A nanobody against L-rhamnose mutarotase

The surface of L-rhamnose mutarotase covered by this nanobody included a hydrophobic patch of phenylalanines and methionines, charged helical residues, and a loop offering backbone hydrogen bonds. All structures and binding effects here were computed, not measured. Numbering is sequential along each chain, without an antibody scheme.

Target sequence: MQRYGQIIKIKKEKIEEYKELHTKPYEGVCEMIKECNIQNYSIYLFGEYLFAYFEYIGADFEADMAKMARDESTQKWWKVTDPCQISLGYAGQKWLNMEEVFHLD

Starting nanobody: QVQLVESGGGMVQPGGSLRLSCAASGFEFQYAAMSWVRRAPGKGPEWVSTIYAGGGYTDYADSVKGRFTISRDNAKNTLYLQMNSLKPEDTALYYCAKLYPMGAGDLAYWGQGTQVTVSS

Each trial edited the baseline, the best nanobody so far, and only improvements were carried forward.

Trial 1 combined Y to M at position 31, L to E at position 99 and Y to R at position 100, and is worth a look because it greatly impaired predicted binding. Originally, Y31 touched the target's A69, R70 and Q75, L99 touched its G92 and Q93, and Y100 hydrogen-bonded to its E62. The variant could not be placed reliably, leaving the cause unclear.

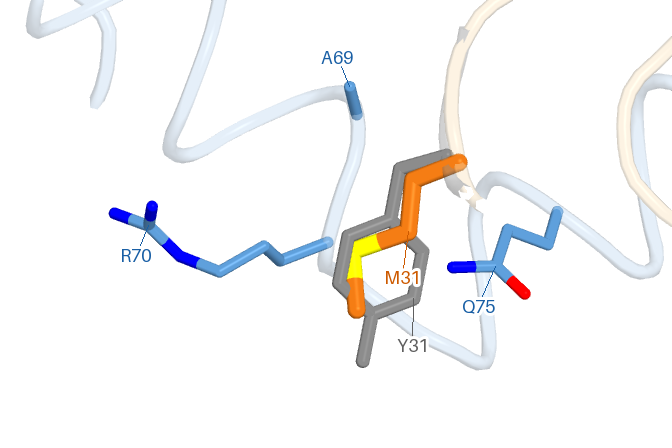
Y to M at position 31, overlaid on the earlier pose, with the old side chain gray, the new one orange and target A69, R70 and Q75 blue. These views use one predicted model apiece and draw its polar contacts as dashes; only those that persist from model to model count as bonds in the text.

In trial 2, predicted affinity for M to V at position 102 was essentially unaltered. This CDR3 methionine lay against the target's I38, Y41, F54, M65 and M68, its backbone bonding to Q6. Valine kept only I38, F54 and M65, but binder Y100 and P101 gained contact with target F61 and M68, perhaps compensating.

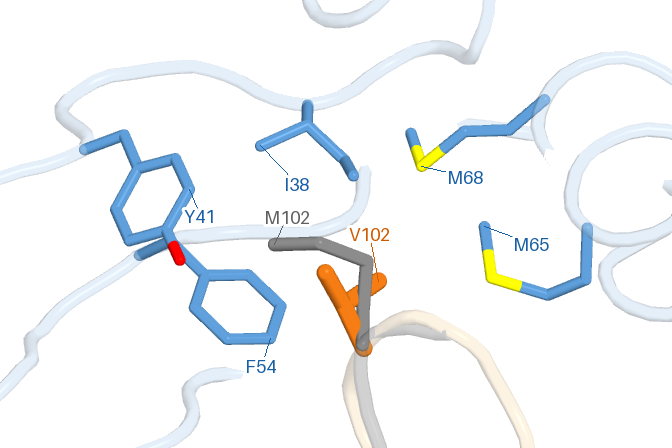
M to V at position 102, with target I38, Y41, F54, M65 and M68.

Basically, A to G at position 104 in trial 3 pushed predicted binding nowhere. Removing the methyl group exchanged contact with target F61 for a backbone hydrogen bond to target N97, apparently an even trade.

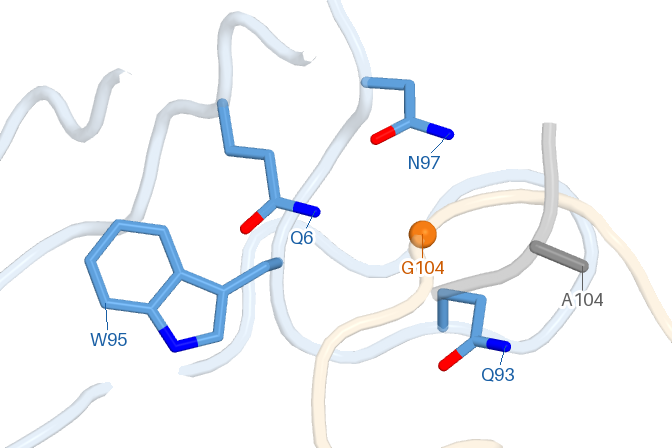
A to G at position 104, with target Q6, Q93, W95 and N97.

Trial 4, Y to F at position 109, seemed binding-neutral in the predictions. Without its hydroxyl, the ring lost a hydrogen bond to target E62 and only grazed that residue, suggesting the bond contributed little.

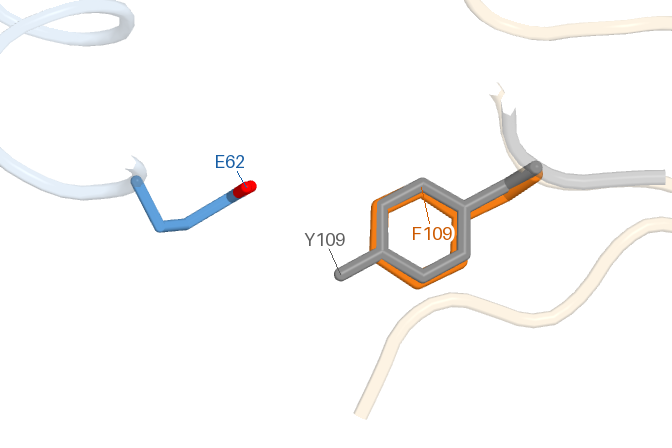
Y to F at position 109, beside target E62.

Trial 5 joined Y to Q at position 52, A to G at position 104 and L to P at position 107, and merits attention because it improved predicted binding. In CDR2, residue 52 left target K94 and hydrogen-bonded to target D82, a natural partner for an amide. G104 bonded to target N97, while P107 met target A91 where leucine had lacked a lasting contact. Framework residues P45 and W47 also engaged target Y90. All three edits entered the baseline, though none could be credited individually.

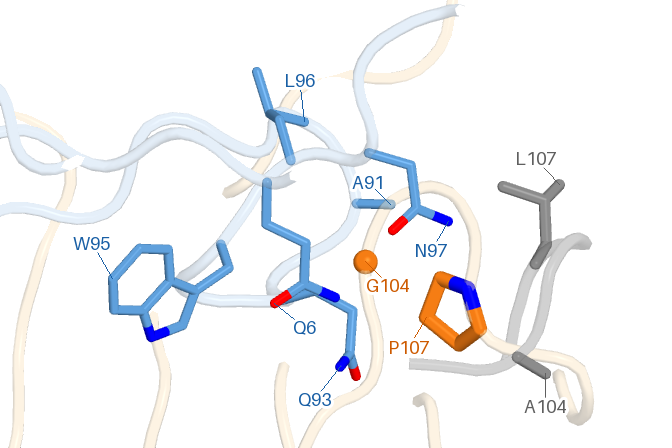
A to G at position 104 and L to P at position 107, near target A91, Q93 and N97.

In trial 6, predicted affinity for Y to I at position 100 was improved. Tyrosine by then touched only target M65, whereas isoleucine also reached F61 and E62. The compact, branched hydrocarbon probably fitted this helix better. It joined the baseline, although binder W47 lost its hold on target Y90.

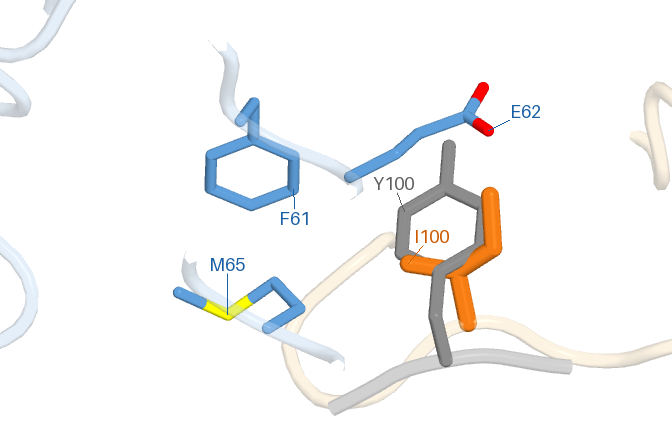
Y to I at position 100, with target F61, E62 and M65.

D to S at position 106, in trial 7, basically left predicted binding where it was. Aspartate had rested against target Y90 and the shorter serine hardly reached it, so neither that contact nor the charge appeared important.

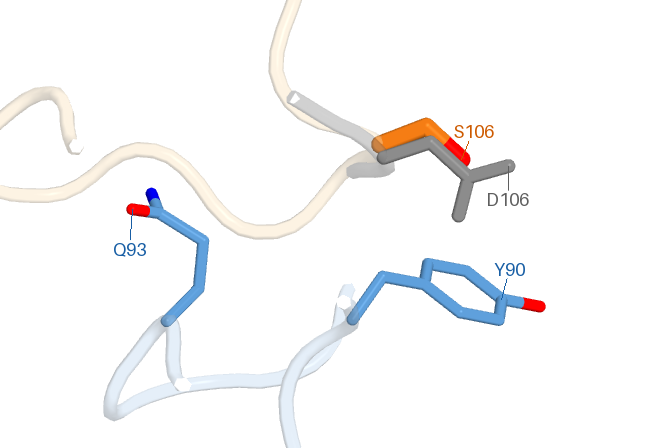
D to S at position 106, with target Y90 and Q93.

Trial 8 made I to L at position 100, G to A at position 104 and P to K at position 107, which together seemed to hurt modelled binding. Leucine kept target F61 but lost E62 and M65. Alanine traded the bond to target N97 for contact with F61, and lysine let go of target A91. Any of these losses could have contributed.

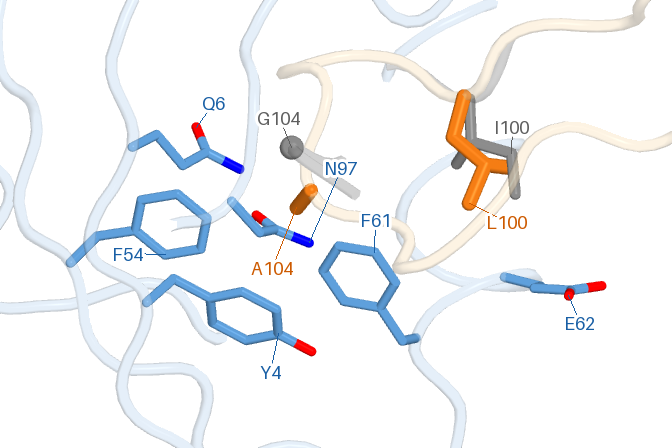
G to A at position 104 and I to L at position 100, near target F61, E62 and N97.

Trial 9 combined G to I at position 104, G to L at position 105 and Y to H at position 109, and deserves a look because it impaired predicted binding. Histidine preserved the hydrogen bond to target E62. The glycines' backbone bonds to target N97 and Q93, however, gave way to simple or glancing contact, suggesting that bulky side chains held CDR3 off the target loop.

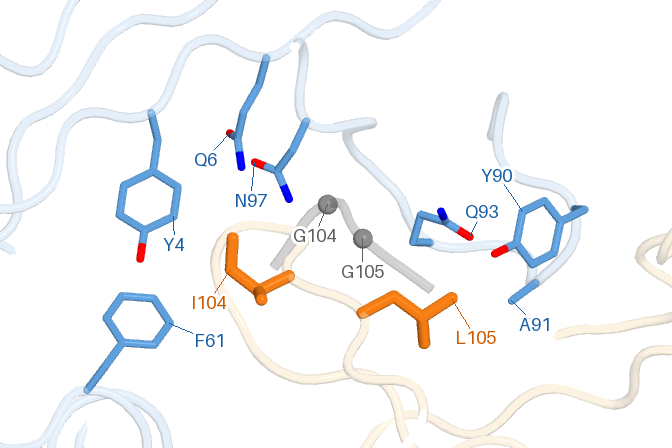
G to I at position 104 and G to L at position 105, near target A91, Q93 and N97.

In trial 10, predicted affinity for Y to A at position 31, L to I at position 99 and G to A at position 104 was severely compromised. Residue 31 abandoned target A69 and R70 for A66. Yet I99 kept target Q93 and added A91, while A104 gained contacts and still bonded to target N97. Losing the aromatic ring may have mattered, but the contacts did not readily explain so large a drop.

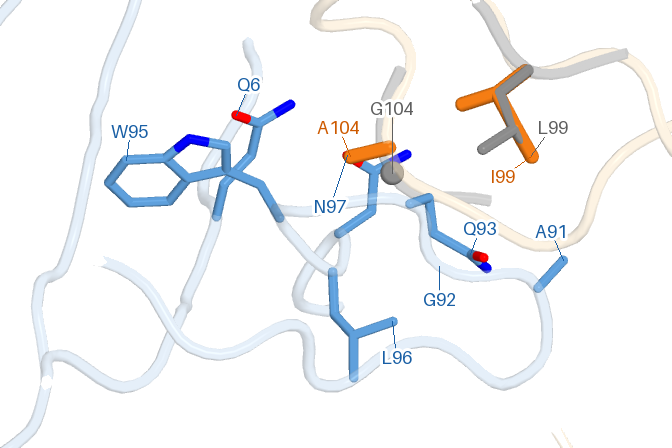
G to A at position 104 and L to I at position 99, near target A91, Q93 and N97.

Put simply, G to L at position 105 in trial 11 pushed predicted binding sharply downward. Leucine lay against target A91 and Q93, but the backbone bond to Q93 vanished, as did the bond from binder S35 to A91. Glycine, with no side chain and unusual backbone freedom, probably allowed a fit that leucine could not.

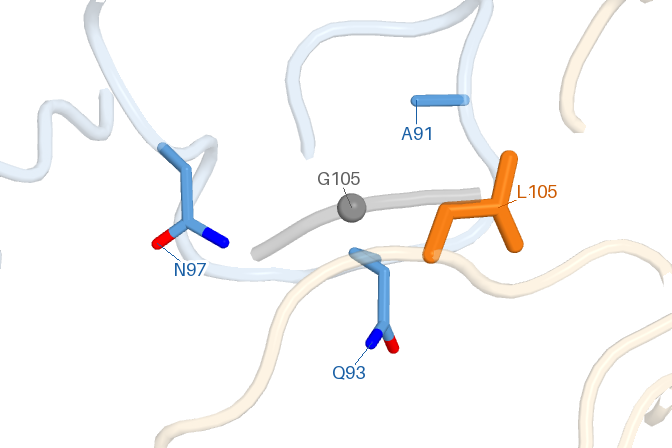
G to L at position 105, with target A91, Q93 and N97.

Trial 12 made Y to K at position 57, I to L at position 100 and G to R at position 105, and seemed to hurt computed binding badly. Residue 57 went from brushing target K94 to brushing P83, and leucine lost target M65. Arginine retained the backbone bond to target Q93 and added a bond to target Y4, so keeping that backbone bond was not enough here.

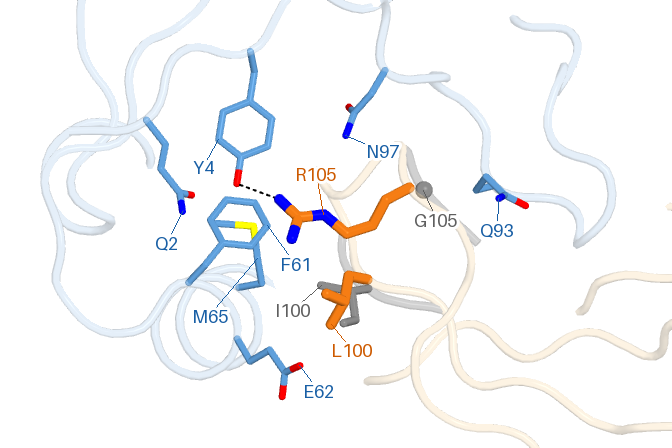
I to L at position 100 and G to R at position 105, near target Y4, F61, M65 and Q93.

Trial 13, G to L at position 104, is worth examining because it impaired predicted binding. Leucine reached the target's Y4, F54, F61 and M65, but forfeited the backbone pairing with N97, while binder I100 and Y109 lost packing against target E62. The added hydrophobic contact apparently did not repay the disturbance.

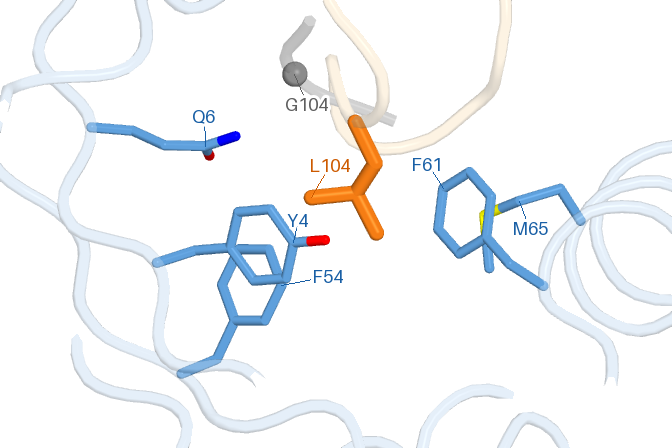
G to L at position 104, with target Y4, F54, F61 and M65.

In trial 14, predicted affinity for E to F at position 28, L to N at position 99 and G to D at position 104 was heavily compromised. The edits replaced the partners of three target residues: R70 (a salt bridge), Q93 (packing) and N97 (a backbone bond). No trustworthy pose emerged to show which mattered.

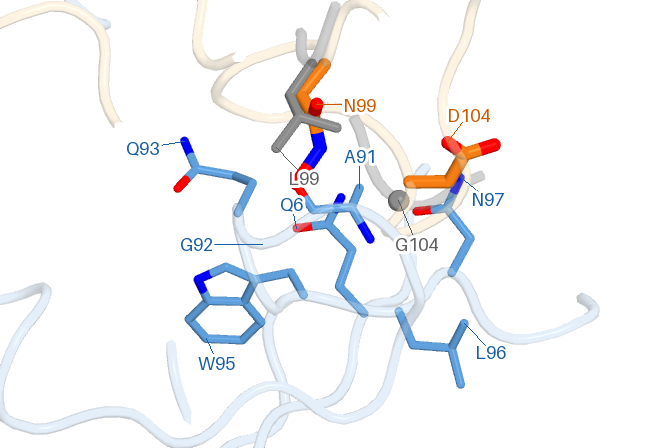
G to D at position 104 and L to N at position 99, near target Q93 and N97.

Basically, Y to D at position 57 in trial 15 pushed predicted binding upward, and it entered the baseline. Tyrosine had only skimmed target K94, and aspartate made no persistent contact, so contacts did not explain the gain. Longer-range attraction to target lysines was one possibility.

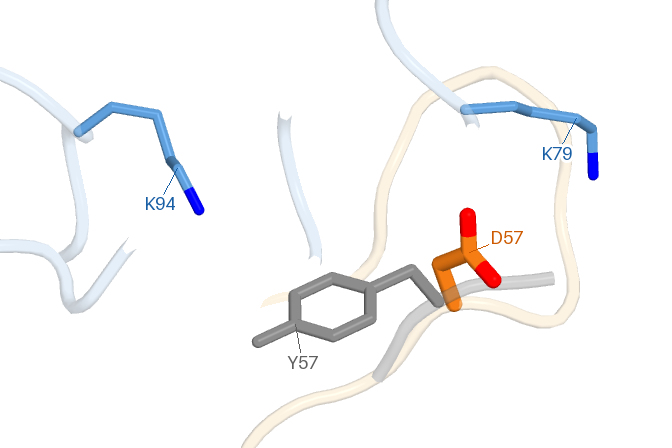
Y to D at position 57, with target K79 and K94.

Trial 16, I to D at position 100, seemed to hurt predicted binding. Aspartate kept target M65 but lost F61, E62 and a backbone bond to Q93. A carboxylate was probably ill suited to a hydrophobic patch bordered by glutamate.

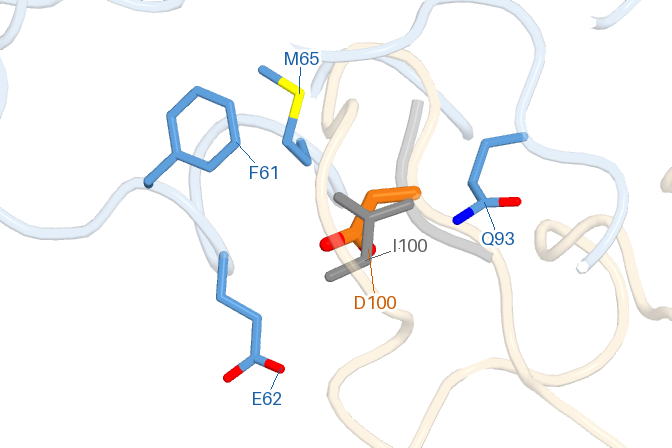
I to D at position 100, with target F61, E62, M65 and Q93.

The best design overall came from trial 15, with a confidently modelled interface and far better predicted binding than the start. It carried Y to Q at position 52, Y to D at position 57, Y to I at position 100, A to G at position 104 and L to P at position 107.

Final nanobody: QVQLVESGGGMVQPGGSLRLSCAASGFEFQYAAMSWVRRAPGKGPEWVSTIQAGGGDTDYADSVKGRFTISRDNAKNTLYLQMNSLKPEDTALYYCAKLIPMGGGDPAYWGQGTQVTVSS

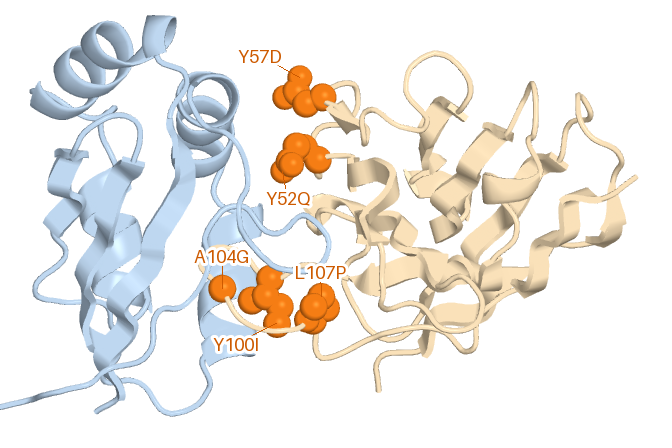
The final complex, with the target pale blue, the binder pale orange and side chains that differ from the start as orange spheres.

The predictions favored a CDR3 that joined hydrophobic packing to close backbone contact. At binder position 100, isoleucine suited target F61, E62 and M65 better than tyrosine or aspartate. Binder P101 and M102 covered more of the hydrophobic patch, with valine tolerated at 102. Glycines at 104 and 105 bonded to target N97 and Q93, although alanine at 104 did equally well in the starting design.

Elsewhere on the binder, the predictions favored D57, and Q52 and P107 as a set with G104, while 106 and 109 tolerated modest changes. E28, Y31 and L99 seemed prudent to keep, though none was tested alone. The things to avoid were negative charge at 100 and bulky side chains at 104 or 105, even when they added contacts.